The target is a WYL domain-containing protein from Spirosoma.

Target sequence: MMENSTLQKSLFFTIESAILDQRVIQINVQGAWRTLEPYQLGLSRQGSRKLTLYGYCRDRACVSRTNSRWQFFEIDQISRIELTTYSFLPHVSYSEQADLLHPVFFWVPTSVKACK

Starting antibody Fv, with heavy (H:) and light (L:) chains each numbered sequentially and unprefixed residues belonging to the target: VH: EVQLVQSGGGLVKPGGSLRLSCAASGIVENVRDASWVRQAPGKGLEWVSVIGKSGSTNYADSVKGRFTISRDNSKNTLYLQMNSLRAEDTAVYYCARKYFDEDDDIDKFYWGQGTLVTVSS VL: DIQMTQSPSSLSASVGDRVTITCRASQSIGVFRNWYQQKPGKAPKLLIYAMLIVLSGVPSRFSGSGSETEFTLTISSLHPDDFATYYCQQRDGSGRMTFGQGTKVEIK

Predicted starting complex, target first:
């Protein structure tokens, strides 16, 4: 269950805005900054049911740890967020990860499916 | 602080038309979406229509083809054009809008005061 | 077609009681799961956004929780100001919205 602190609410709404506007964000996790294209915000299916951000990590360091740029970040592990002026278009590989968050509260809109 | 001021309601005969307006007063930034919700006397809430930031629209089946939602961003005003009105469209109509407040980094949610539409011969 | 079933339709409770209102969807495709409070003659007031977020100015006694098809509003200790009608709402992936039929909370 989310704590509803001022930081947690700011993270939630900033991520919502970034997903819906398809804007690149920077987040700080465990003292390290990551540059992300945010795709989904929702609850993890497994275990604790934590509020989780799913996104495409632009940093080269992402590949070295997981061999994938697709990353999950629990919101309670994010200490800072910055909304950038850069935009992105959805990657062709995006839909391959769609079943890992449920419910999904926000997801990137596609031009064909015009879903908020 | 933003306030939503509604106008355009009233009494109309079946088959008639009416245009509802919902003007935002105050400074608004980063508009997300806006919607119309109605409530027949003594009944629950019923969603009518939504318009998203991109201008995409959606409608309840009961009003599709008869009602048109639109928005004028230069006037910060939301509209609902209602055509071919029926007795069952009688309700209080509320507008609701969502804005992302860049100063506070939060969404803010506003409702209009409601406008009564009565469809009666 | 997503059906929203809200339970109970009404309840009688005393100040200080714990109140739980449940909303069930026929399918697990909704993305926005909100709770609203409405008093007679007034516009609805959004209390809980996206199942979990308690809005600013909403007393901490209100909370939201849920799963894929069921979500709940809990009032931990009922206040006189809380006697009202409560509505759940879901917004599906196509942007369509559905309200529950409402729960009237009355003084016992």
């Amino acid at each position: 269950m989310m704590e509803n602190s001022t930081l947690q609410k700011s993270l939630f709404f900033t991520i919502e805005s970034a997903i819906l506007d398809q804007r690149v964000i920077q987040i700080n996790v465990q003292g390290a900054w990551r540059t992300l294209e945010p795709y989904q915000l929702g609850l993890s299916r497994q275990g604790s049911r934590k509020l989780t951000l799913y996104g495409y990590c632009r940093d080269r360091a992402c590949v070295s740890r997981t061999n994938s740029r697709w990353q999950f970040f629990e919101i309670d592990q994010i200490s800072r967020i910055e909304l950038t002026t850069y935009s992105f278009l959805p990657h062709v590989s995006y839909s391959e990860q769609a079943d890992l968050l449920h419910p999904v509260f926000f997801w990137v809109p596609t031009s064909v499916k015009a879903c908020k | 602080e933003v306030q939503l001021v509604q106008s355009g309601g009233g009494l109309v005969k079946p088959g008639g038309s009416l245009r509802l307006s919902c003007a935002a007063s105050g400074i608004v930034e980063n508009v997300r979406d806006a919607s119309w919700v109605r409530q027949a006397p003594g009944k629950g809430l019923e969603w009518v229509s939504v318009i998203g930031k991109s201008g995409s629209t959606n409608y309840a089946d009961s009003v599709k083809g008869r009602f048109t939602i639109s928005r004028d961003n230069s006037k910060n005003t939301l509209y609902l054009q209602m055509n071919s009105l029926r007795a069952e469209d009688t309700a209080v109509y509320y507008c609701a809008r969502k804005y992302f407040d860049e100063d506070d980094d939060i969404d803010k949610f506003y409702w209009g005061q409601g406008t009564l539409v009565t469809v009666s011969s | 077609d997503i059906q929203m079933t809200q339970s109970p339709s009404s309840l009688s409770a005393s100040v200080g009681d714990r109140v739980t209102i449940t909303c069930r969807a026929s399918q697990s495709i909704g993305v926005f799961r909100n709770w609203y409070q409405q008093k007679p003659g007034k516009a609805p007031k959004l209390l809980i956004y996206a199942m979990l977020i308690v809005l600013s100015g909403v007393p901490s006694r209100f909370s939201g929780s849920g799963s894929e098809t069921e979500f709940t509003l809990t009032i931990s200790s009922l206040h006189p100001d809380d006697f009202a009608t409560y509505y759940c709402q879901q917004r599906d992936g196509s942007g369509r919205m559905t309200f529950g039929q409402g729960t009237k909370v009355e003084i016992k």

Every structure here, and every gain, loss or lack of change, is a computed estimate rather than a measurement.

We begin with H:Phe109 to Pro and L:Leu55 to Ile, and predicted binding is far weaker. In the template, our best design so far, H:Phe109 has no steady target contact and L:Leu55 only grazes Lys9 and Phe13. The variant cannot be placed reliably on the target, and such sparse contacts don't explain why. Proline might distort CDR-H3.

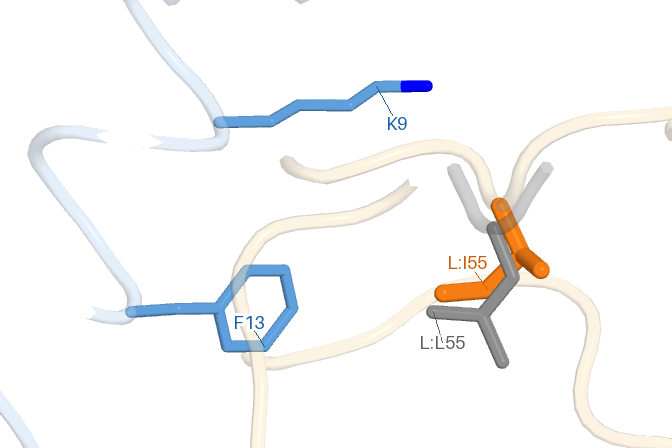
L:Leu55 to Ile near Lys9 and Phe13, overlaid on the earlier pose, with the old side chain gray, the new one orange and target residues blue. The close-ups each come from a single predicted structure, whose polar contacts are dashed; the description keeps to bonds found in a majority of the models.

Next come H:Asp33 to Gly, H:Lys98 to Leu and H:Phe100 to Val. This is a much poorer predicted binder, with no dependable pose. H:Asp33 only brushes Lys116, but the two CDR-H3 residues grip a target helix: H:Lys98 forms a salt bridge with Glu16, and H:Phe100 lies against Phe13, Thr14 and Ser17. Leucine has no charge and valine covers less surface, so either could be costly.

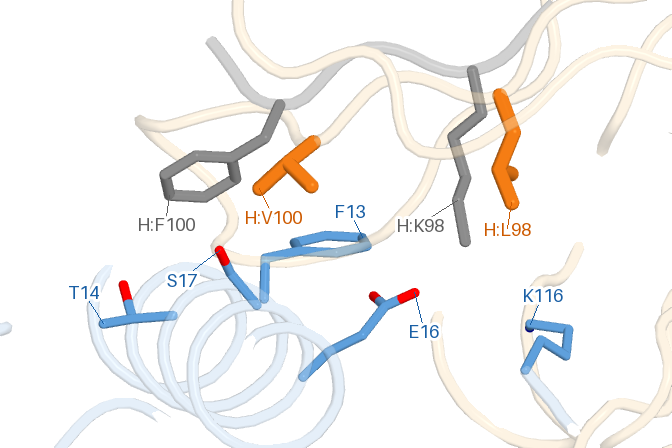
H:Phe100 to Val and H:Lys98 to Leu, overlaid on the earlier pose, with Phe13, Thr14, Glu16, Ser17 and Lys116.

Now take H:Phe100 to Leu, L:Phe32 to Met and L:Asp92 to Pro. The variant comes out far behind in the prediction, and its placement is uncertain. Two rings go at once, one from the helix and one, in CDR-L1, from Phe106. Flexible aliphatic chains may replace those flat faces poorly, though the proline, at a position without steady contact, could also disturb CDR-L3.

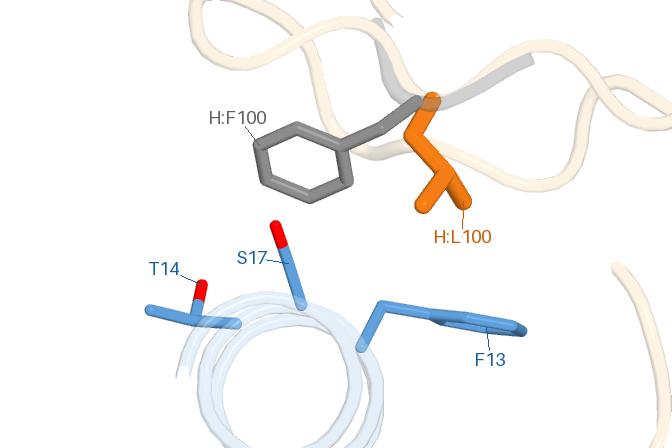
H:Phe100 to Leu beside Phe13, Thr14 and Ser17.

Combining H:Phe100 to Asn, H:Asp105 to Leu and L:Ile53 to Phe is predicted to be severely damaging. No clear binding mode emerges. In the template, H:Asp105 rests on Ser10, and L:Ile53 in CDR-L2 nestles against Met2, Phe12 and Phe13. A polar amide at H:100 and a bulkier group at L:53 could each spoil the packing around Phe13.

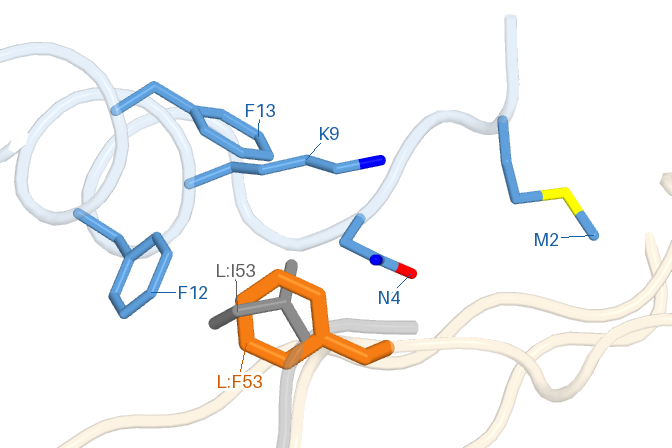
L:Ile53 to Phe with Met2, Asn4, Lys9, Phe12 and Phe13.

With L:Leu55 to Ile and L:Arg91 to Tyr, predicted binding is again much weaker, and the pose is unresolved. L:Arg91 makes only glancing contact with Lys116, so the contacts offer little explanation. The mutation shared with our first variant puts L:55 under suspicion, without proving anything.

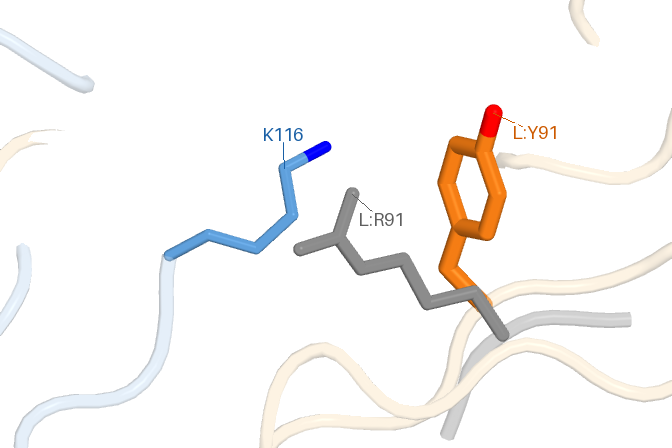
L:Arg91 to Tyr near Lys116, overlaid on the earlier pose.

H:Asp105 to Gly together with L:Ser94 to Asn is predicted to be tolerated, with no real change, so we keep the template. Glycine trades packing on Ser10 for a backbone hydrogen bond to it, suggesting that the aspartate side chain is dispensable. L:94 loses a faint touch on Cys115. Elsewhere, L:Phe32 picks up Phe105, and L:Met51 reaches Leu43 and Pro103.

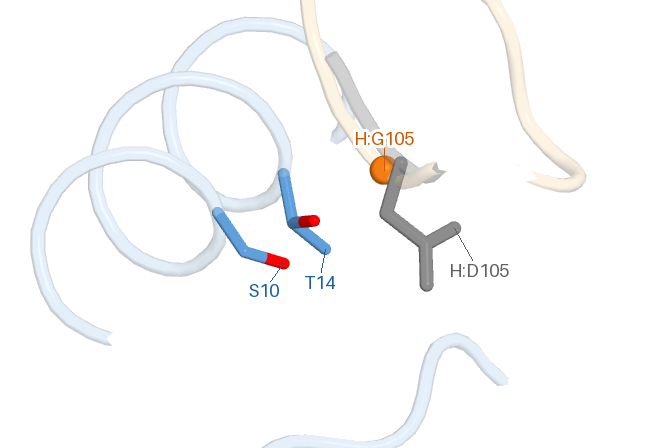
H:Asp105 to Gly beside Ser10 and Thr14.

What about H:Phe100 to Tyr, L:Ile53 to Asn and L:Leu55 to Phe? They are predicted to diminish binding sharply, leaving no trustworthy pose. Tyrosine keeps the ring against the helix but adds a hydroxyl, asparagine brings a polar group to Phe12 and Phe13, and L:55 grows. Losing hydrophobic packing at L:53 is one plausible cause among three.

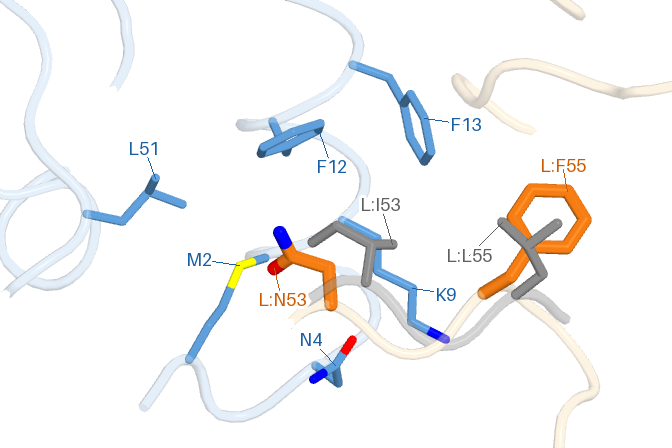
L:Ile53 to Asn and L:Leu55 to Phe, overlaid on the earlier pose, with target residues including Lys9, Phe12 and Phe13.

Pairing H:Asn30 to Arg with L:Leu55 to His gives a far poorer predicted binder, whose position on the target stays unsettled. H:Asn30, in CDR-H1, has no steady contact to lose. Every replacement of L:Leu55 has accompanied a large drop, so perhaps it supports the neighbouring loops, although it is never changed alone.

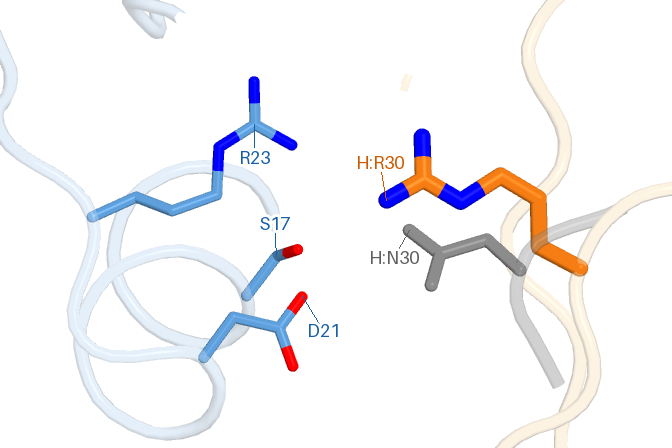
H:Asn30 to Arg, overlaid on the earlier pose, with Ser17, Asp21 and Arg23.

We turn to L:Gly30 to Glu and L:Gly93 to Arg. Predicted binding is stronger, and this becomes the template. Glycine at L:93, in CDR-L3, hardly reaches Trp107 and Cys115, whereas arginine packs against Trp107. Its long chain and flat guanidinium group suit an indole ring. L:30 goes from skimming Pro103 and Val104 to skimming just Pro103. The arginine offers the more visible explanation, but replacing either glycine could also steady a loop.

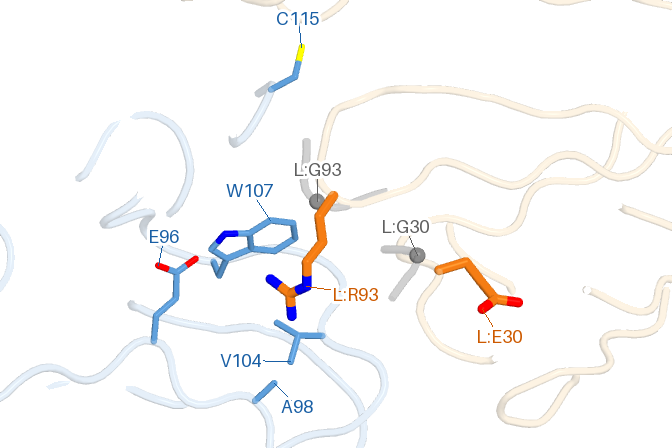
L:Gly93 to Arg and L:Gly30 to Glu with Glu96, Ala98, Val104, Trp107 and Cys115.

On this new template, L:Val31 to Tyr with L:Ile53 to Phe comes out behind in the prediction. Valine in CDR-L1 sits on Phe105 and Trp107 of a target strand, while tyrosine only brushes Pro103. At L:53, phenylalanine keeps Phe12 and adds Met2, Lys9 and Leu51, but gives up Phe13. Nearby, L:Ala50 loses Phe12 and Phe105, and L:Val54 stops packing on Asn4. The larger rings seem to unsettle a close fit.

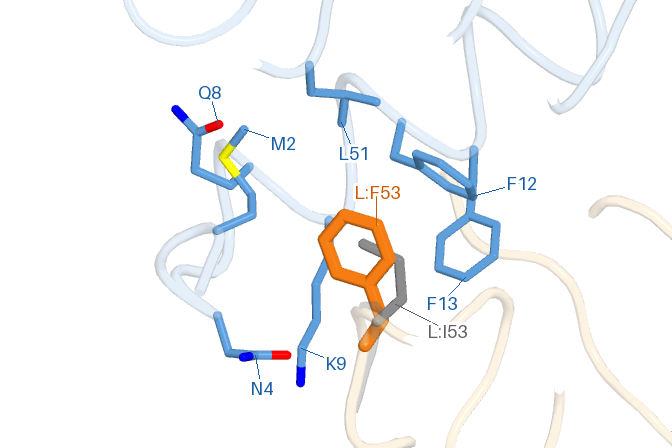
L:Ile53 to Phe with target residues including Met2, Lys9, Phe12, Phe13 and Leu51.

H:Gly52 to Leu plus L:Tyr49 to Lys is predicted to be damaging. Neither residue at H:52 makes steady contact. The framework tyrosine does two jobs, packing against Phe12, Phe13 and Phe106 while hydrogen bonding to Glu16. Lysine forms a salt bridge with Glu16 but keeps only Phe12 among the rings.

The heavy chain's contacts shift too. H:Phe100 leaves Phe13 and Thr14 for Leu83, and H:Arg32 loses its hydrogen bond to Ser17, while H:Asn30 bonds to Asp21 and H:Lys53 to the Leu20 backbone. These new polar contacts apparently don't repay the lost packing.

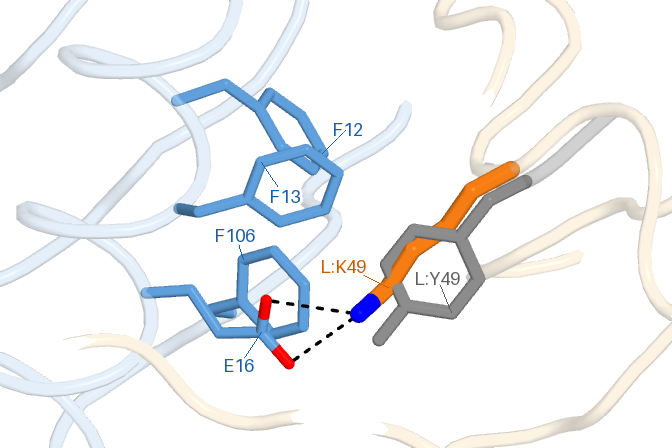
L:Tyr49 to Lys among Phe12, Phe13, Glu16 and Phe106.

For L:Val31 to Leu and L:Arg93 to Leu, predicted binding is weaker. Both leucines touch Trp107, but L:31 no longer reaches Phe105, as also happened with tyrosine. Compact valine may fit this spot best. Losing arginine's charge and reach could matter as well.

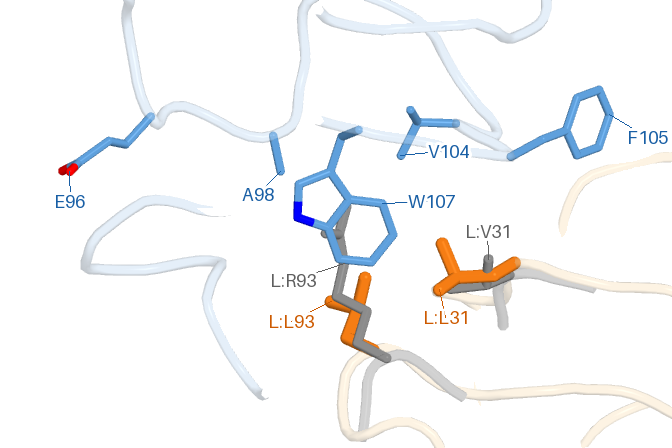
L:Val31 to Leu and L:Arg93 to Leu with Glu96, Ala98, Val104, Phe105 and Trp107.

Together, H:Asp105 to Glu, L:Tyr49 to Leu and L:Ser94 to Gly make a poorer predicted binder. Glutamate keeps the packing on Ser10 and adds a hydrogen bond, and L:94 has no steady contact either way. Leucine at L:49 retains Phe12 and Phe13 but loses Phe106 and the bond to Glu16, while L:Val31 slips off Phe105. Lysine and leucine each seem to do only part of tyrosine's work.

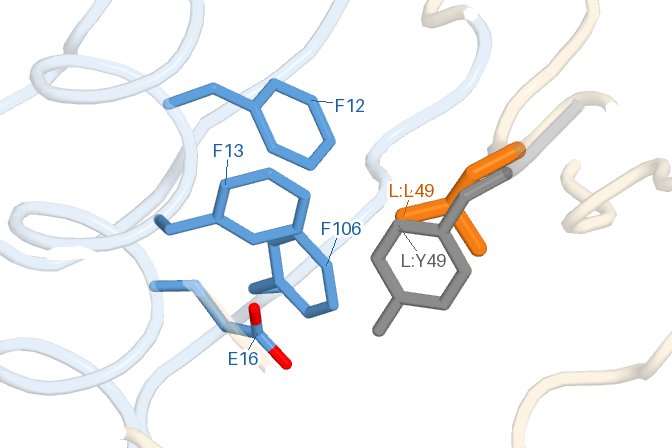
L:Tyr49 to Leu among Phe12, Phe13, Glu16 and Phe106.

Now consider H:Asp105 to Gly, L:Arg33 to Phe and L:Val54 to Leu. The set is predicted to boost binding, and all three enter the template. Glycine only lightly touches the helix, and L:33 has no steady contact before or after. Leucine at L:54 preserves the backbone hydrogen bonds to Asn4 and Lys9, though it drops the packing on Asn4.

The gains appear nearby: L:Met51 now meets Pro103, and L:Leu52 meets Leu51 and Phe105, while L:Glu68 leaves His102. CDR-L2 may be seating better. Since the glycine appeared earlier in an even result, the light-chain mutations are tempting explanations, but neither is isolated.

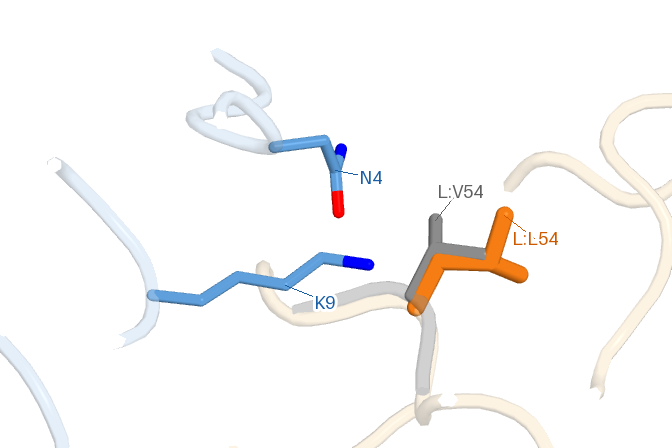
L:Val54 to Leu beside Asn4 and Lys9.

With H:Val50 to Ile and H:Ser56 to Asp, predicted binding is essentially unchanged, and the template stays. In CDR-H2, H:50 has no steady contact in either form, and H:56 loses only a slight touch on Ala114 and Cys115. Both appear peripheral.

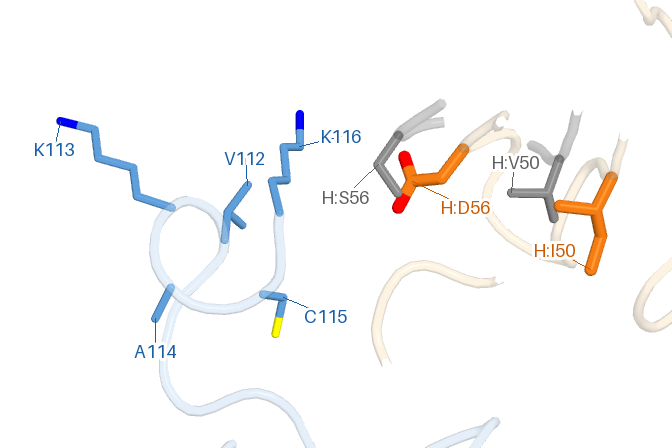
H:Ser56 to Asp and H:Val50 to Ile with target residues Val112 to Lys116.

The best design therefore carries L:Gly30 to Glu, L:Gly93 to Arg, H:Asp105 to Gly, L:Arg33 to Phe and L:Val54 to Leu. Its predicted binding is far stronger than the starting design's, and its modelled interface is moderately confident.

Final sequence: VH: EVQLVQSGGGLVKPGGSLRLSCAASGIVENVRDASWVRQAPGKGLEWVSVIGKSGSTNYADSVKGRFTISRDNSKNTLYLQMNSLRAEDTAVYYCARKYFDEDDGIDKFYWGQGTLVTVSS VL: DIQMTQSPSSLSASVGDRVTITCRASQSIEVFFNWYQQKPGKAPKLLIYAMLILLSGVPSRFSGSGSETEFTLTISSLHPDDFATYYCQQRDRSGRMTFGQGTKVEIK

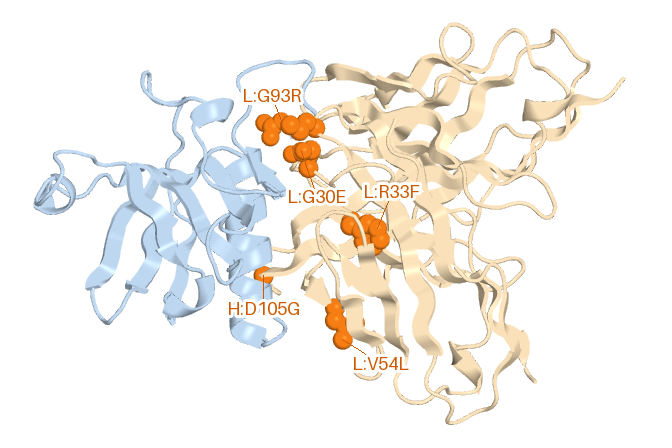
The whole final complex, with the target pale blue, the binder pale orange and side chains that differ from the start as orange spheres.

So what does this target want? The predictions favor well-fitted hydrophobic cover for two aromatic patches, remembering that mutations were always tested in groups. On the helix, around Phe12 and Phe13, that means phenylalanine at H:100, isoleucine at L:53 and tyrosine at L:49, which also reaches Phe106 and Glu16. On the strand from Phe105 to Trp107, it means compact valine at L:31, phenylalanine at L:32, the nonpolar run of L:Ala50, L:Met51 and L:Leu52, and arginine at L:93, which in the final model also forms a salt bridge with Glu96.

Around these patches, the models favor positive charges facing the helix's acids, with H:Lys98 at Glu16, and H:Arg32 and H:Lys53 at Asp21. Backbone hydrogen bonds tie L:52 to Asn4, L:54 to Asn4 and Lys9, and L:30 to Val104. Glycine is enough at H:105.

The predictions argue against enlarging L:31 or L:53, making L:53 polar, or replacing H:Phe100 or L:Tyr49. They also suggest leaving L:Leu55 alone, however little of the target it touches.